Client: The target is a bacterial Immunity protein 35 domain-containing protein, or possibly one domain of it.

Target sequence: MITIETAKSIVDKLIPNGFHITSIKEGNLYWYFGVKSDDGLPLPGISPIVIDKKTGNSTGIPSAPYYVRNEDPLPIELDYENAITIM

Starting binder: SDFLFDLLEMALDVFEKKGYSYFNISEKELEKVEEEYKKLFKKVQKSEEQKEKNKKYIKNFDKIKNFFMEYKGKIKSEKQLEKIFYKYIN

Backbone model:
């Protein structure tokens, strides 16, 4: 399992200049990083940034929620719903 | 599709930051949100891929504006907004 510090370092390399991590949630499977600009604007197309706790790989979560899609939630969607806020 | 949902979620975050109400948002307020994103996209043009992505977001912001103007006064919750928007773009 990678540490939160390693995950933060990975995310820092992924985000554009002028953006920074504003929140961290811990799931069973993933770390979830909220990111905003220095002016407080959200990062388009990537929110949250999701890091696999085993591999450090970045992955995606659907932006359209499962309940509007009329589908069963994906495992990552359940992990995110149950994630605990760290900061 | 999912791309337009990203754009919707971004707009809602800006609404919250500015104190705008998604159920009573004006065209003037939507234009201010659009201006914020144009400024942001100028700052984050690191690569040709990012530049093309930003052009796609800007091009499609009219769909967000049209959606909020069409459903003004008809939306009572964020979950309802998400359901209606999903249907609107599909």
């Amino acid at each position: 399992m990678i540490t939160i510090e390693t995950a933060k370092s990975i995310v820092d390399k992924l985000i554009p200049n002028g953006f920074h991590i504003t929140s961290i949630k811990e799931g069973n499977l993933y770390w979830y990083f909220g990111v905003k600009s220095d002016d407080g604007l959200p990062l388009p197309g990537i929110s949250p940034i999701v890091i696999d706790k085993k591999t450090g790989n970045s992955t995606g979560i659907p932006s359209a929620p499962y309940y509007v899609r009329n589908e069963d939630p994906l495992p990552i969607e359940l992990d995110y719903e149950n994630a605990i806020t760290i900061m | 599709s999912d791309f337009l949902f990203d754009l919707l979620e971004m707009a809602l975050d800006v609404f919250e930051k500015k104190g705008y109400s998604y159920f009573n948002i004006s065209e003037k307020e939507l234009e201010k949100v659009e201006e914020e994103y144009k400024k942001l996209f100028k700052k984050v043009q690191k690569s040709e891929e990012q530049k093309e992505k930003n052009k796609k977001y800007i091009k499609n912001f009219d769909k967000i504006k049209n959606f909020f103007m069409e459903y003004k006064g008809k939306i009572k919750s964020e979950k309802q907004l998400e359901k209606i928007f999903y249907k609107y773009i599909n």

Consultant: All structures and binding outcomes here are computed, with no experimental measurement behind them.

Client: Could M10L cost the binder some of its grip?

Consultant: No, the predicted grip stays as before, and we keep the parent, our best design so far. Leucine on helix 1 lies against target P42 and P44 just as methionine does, so either flexible or branched hydrocarbon appears to suit these proline rings.

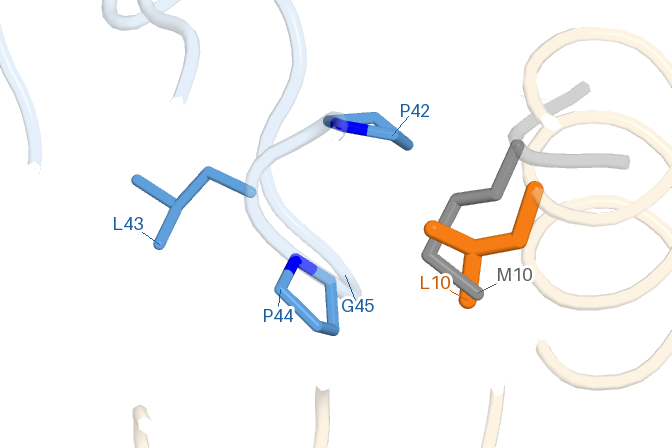
M10L near target P42, L43, P44 and G45, with the old side chain gray, the new one orange and target residues blue. Each close-up shows one of several predicted models, with close polar atoms joined by dashes; a bond that most other predictions lack is treated as absent in the text.

Client: Up, down or flat: how does L81A affect binding?

Consultant: Flat in the prediction, so the parent stays. Neither side chain at this helix 4 position makes steady contact with the target, and small shifts elsewhere seem to matter little.

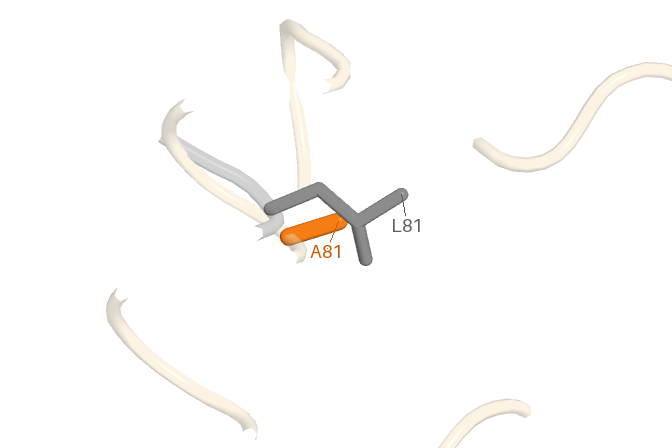
L81A, with no target residue close enough to draw.

Client: Is K17H an upgrade?

Consultant: More of a predicted sidegrade, and it isn't kept. Lysine on helix 1 hydrogen-bonds to the backbone of target D39, whereas histidine rests against target G40 and L41. The new packing may offset the lost bond.

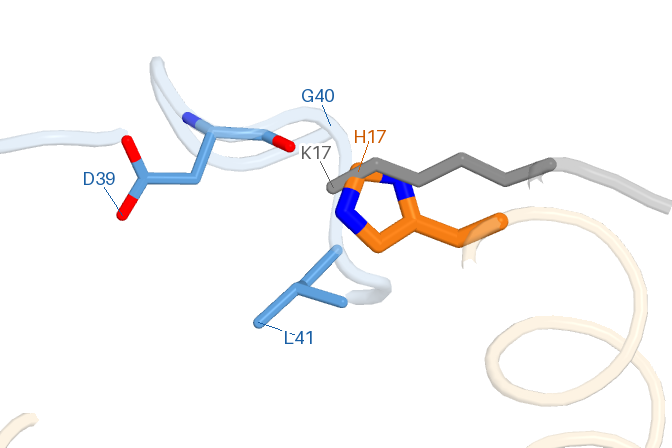
K17H beside target D39, G40 and L41.

Client: Does Y37L+Q45S weaken or strengthen binding?

Consultant: It strengthens predicted binding and becomes the parent. Y37 on helix 2 touches target P42, but leucine there has no steady target contact, nor does either residue at loop position 45. Meanwhile, binder L40 gains target P42 and binder V44 gains target P44. Removing the bulky ring may let these neighbors settle in, though neither mutation can be credited alone.

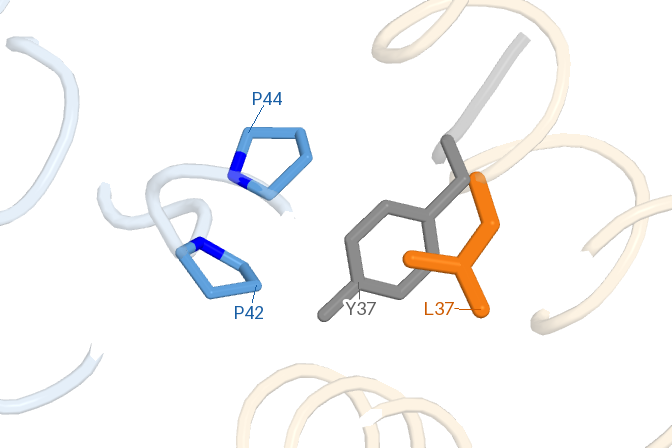
Y37L near target P42 and P44.

Client: Weaker or stronger: the binder with E82L?

Consultant: Neither, by prediction, so E82 stays. This helix 4 position trades a hydrogen bond with target Y67 for nonpolar contact with target P65, apparently an even exchange.

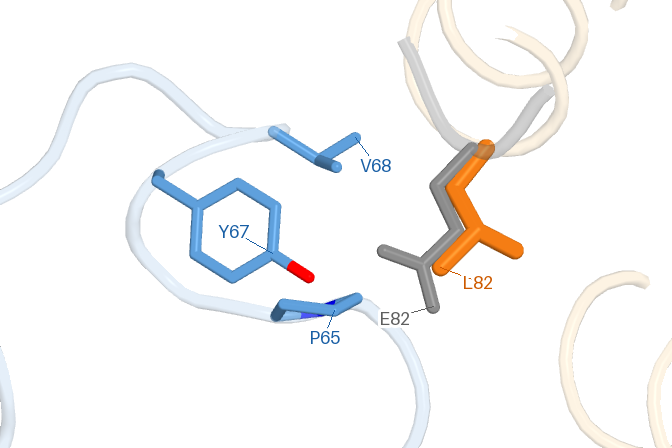
E82L with target P65, Y67 and V68.

Client: Could L40E loosen the binder's hold?

Consultant: Yes, the predicted hold loosens sharply, so it is rejected. L40 on helix 2 covers target L41, P42 and P44, and glutamate loses P42. Placing a charge against these nonpolar residues probably costs more than binder K43 recovers through a salt bridge to target D39.

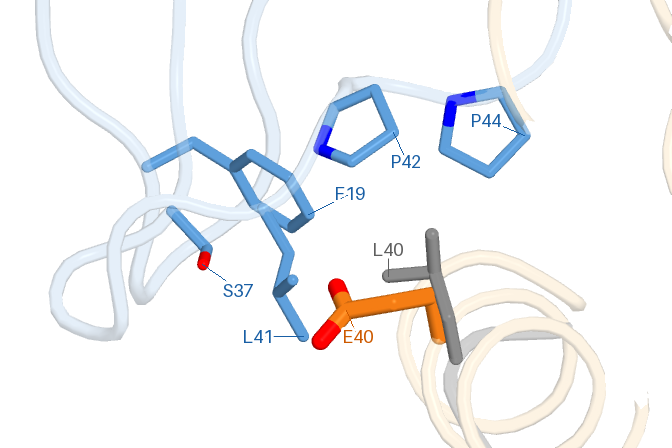
L40E among target F19, S37, L41, P42 and P44.

Client: Up, down or flat for K17L?

Consultant: Up in the prediction, making this variant the parent. Leucine gives up the hydrogen bond to the target D39 backbone, keeps contact with target L41 and adds G40. Histidine reached the same pair on the earlier parent without a gain, so leucine's shape and fully nonpolar side chain may be what helps.

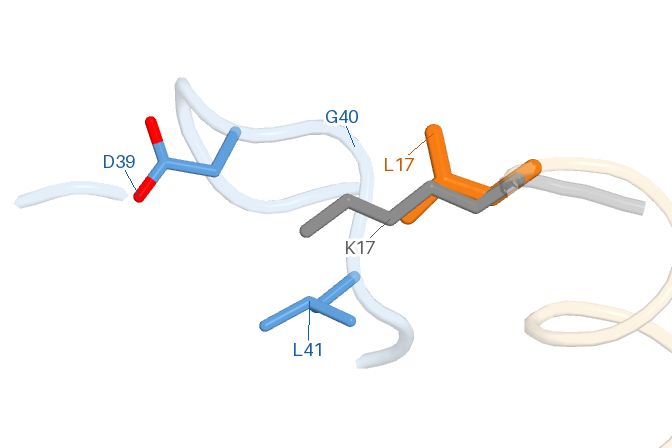
K17L beside target D39, G40 and L41.

Client: Is F5M an upgrade?

Consultant: No, a large predicted downgrade, and F5 stays. Its ring on helix 1 spans target S63, A64 and P65, while methionine misses P65. Binder E82 also loses its bond to target Y67, and binder K83 loses target V68. The rigid ring may help seat helix 4 as well.

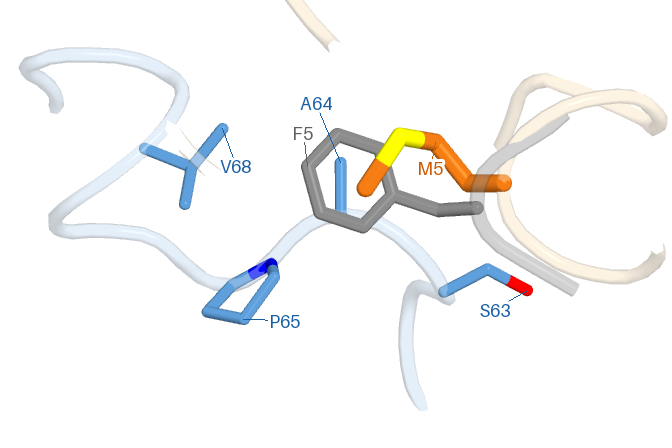
F5M with target S63, A64, P65 and V68.

Client: Does F5L+D6E weaken or strengthen binding?

Consultant: It greatly weakens predicted binding and is dropped. E6 preserves the hydrogen bond that D6 makes to target S63, but L5 reaches only A64 of the ring's three target partners. Binder D2 also loses its hold on target P62 and S63. Given F5M, I suspect the missing ring, though D6E could contribute.

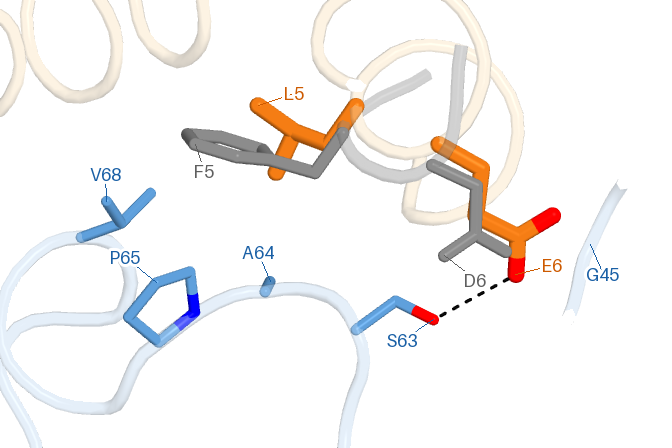
F5L+D6E with target G45, S63, A64, P65 and V68.

Client: Weaker or stronger with Y86E?

Consultant: Weaker, as modelled, so the parent stands. Tyrosine on helix 4 lies against target V68 and R69, while glutamate keeps only V68. An acid might seem a natural partner for arginine, but no salt bridge appears, and the broad ring probably covers this surface better.

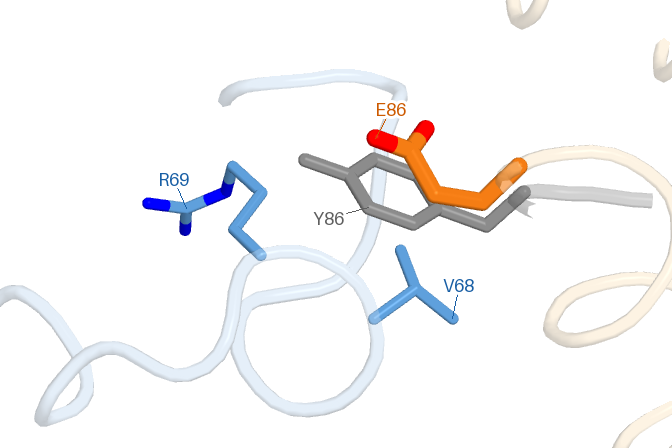
Y86E beside target V68 and R69.

Client: Could Q50L cost some grip?

Consultant: Yes, the predicted grip loosens, and we keep Q50. This helix 3 glutamine only grazes target P44 and G45, and leucine makes no steady contact. So small a change in contacts doesn't really explain the loss.

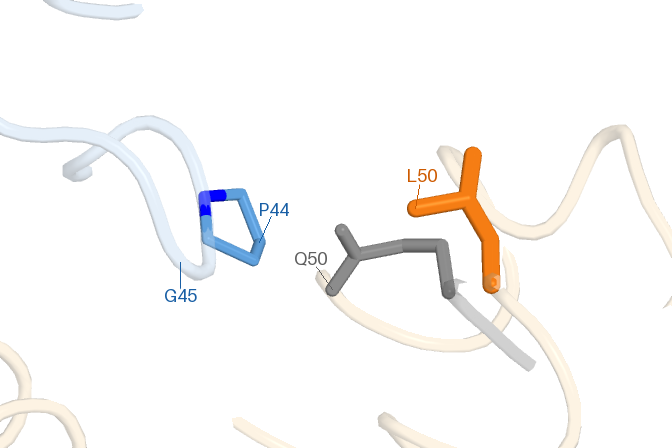
Q50L near target P44 and G45.

Client: Up, down or flat with E35K?

Consultant: Up, computationally, and it becomes the parent. Neither residue at this helix 2 position steadily touches the target, although binder V14 gains target P42 and binder E36 regains target L41. Reversing the charge may alter the helix's local electrostatics, but any such explanation is indirect.

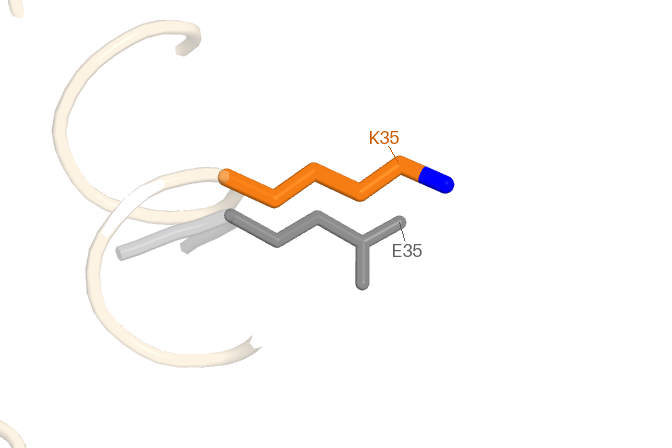
E35K, with no target residue within drawing distance.

Client: Is F5L+F41L an upgrade?

Consultant: No, a severe predicted downgrade, so it is discarded. In the parent, F5 covers target S63, A64 and P65, and F41 on helix 2 meets target P44. The variant has no reliable modelled placement, so its contacts can't be read. Shrinking both rings may undermine two patches at once.

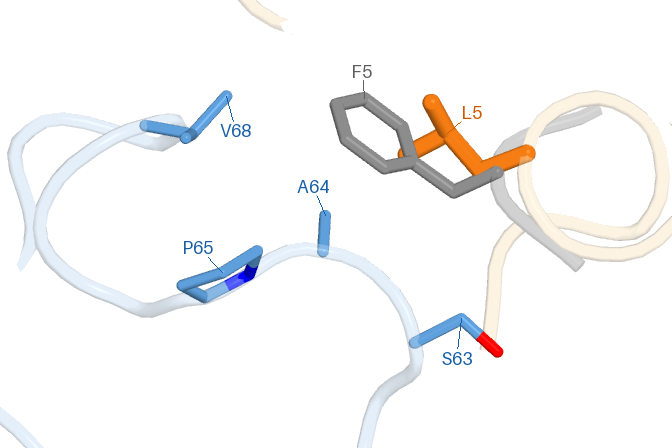
F5L with target S63, A64, P65 and V68.

Client: Does E36V weaken or strengthen binding?

Consultant: Neither; predicted binding is steady and the parent remains. Both side chains on helix 2 touch target L41, which suggests that this contact needs some hydrocarbon but not the charge.

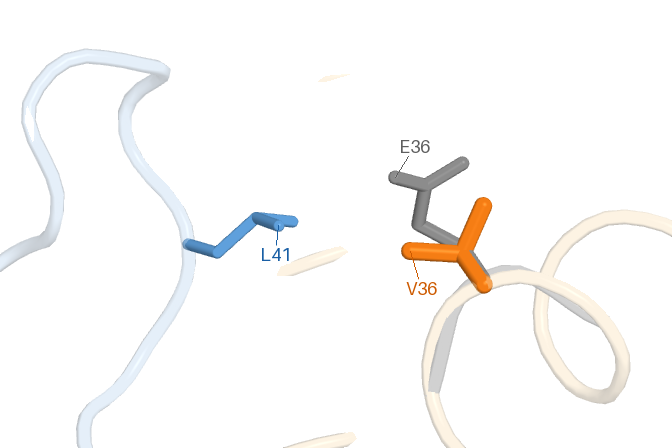
E36V beside target L41.

Client: Weaker or stronger with M10Q+F41L?

Consultant: Much weaker in the prediction, so it isn't kept. Glutamine retains target P44 but loses methionine's contact with P42, while leucine at binder position 41 still meets P44. Binder D6 loses its bond to target S63, and binder K46 loses target P16. A polar amide may suit the prolines poorly, but the smaller side chain at 41 could share the blame.

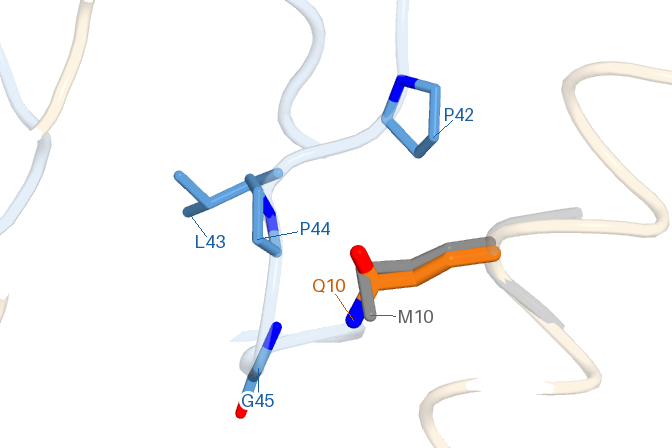
M10Q near target P42, L43, P44 and G45.

Client: Could M10F cost the binder some grip?

Consultant: Yes, the predicted grip loosens, and M10 stays. Phenylalanine still touches target P42 and P44, but binder V14 loses P42. Since leucine is tolerated here, the likely problem is a bulky ring crowding its neighbors.

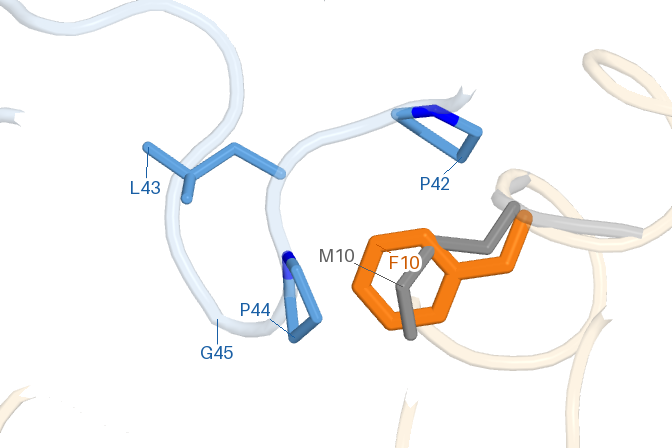
M10F near target P42, L43, P44 and G45.

Client: Which design comes out best, and what does this target want?

Consultant: The best carries K17L+E35K+Y37L+Q45S. Its predicted binding is far better than the starting binder's, and its interface is modelled with confidence.

Final binder: SDFLFDLLEMALDVFELKGYSYFNISEKELEKVEKELKKLFKKVSKSEEQKEKNKKYIKNFDKIKNFFMEYKGKIKSEKQLEKIFYKYIN

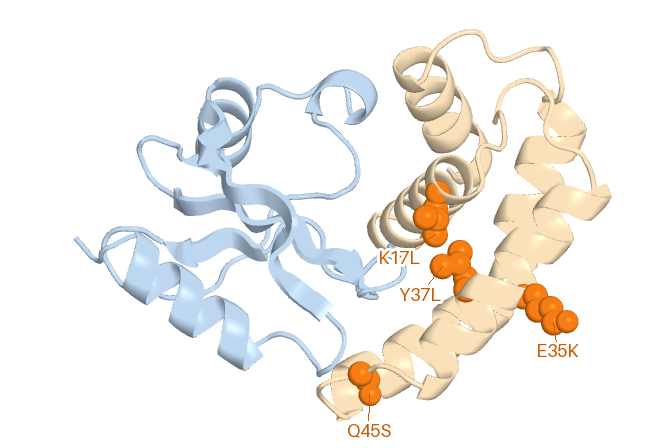
The final complex, with the target pale blue, the binder pale orange and side chains that differ from the start as orange spheres.

The predictions favor nonpolar coverage of the target loop from G40 to P44. That means leucine at binder positions 17 and 40, and methionine or leucine at 10. Binder F41 also meets this loop and is worth retaining, although it never changes alone. Leucine at 37 is favored together with serine at 45, and lysine at 35 helps without steady target contact.

On the target's other patch, from P62 to R69, the predictions favor aromatic rings: binder F5 over S63, A64 and P65, and binder Y86 against V68 and R69. Binder D2 and D6 add hydrogen bonds around target S63, while binder positions 36, 81 and 82 tolerate the substitutions tried.

For predicted binding, avoid an acid at binder position 40 or 86, a bulky ring at 10, leucine at 50, and giving up the phenylalanine at 5.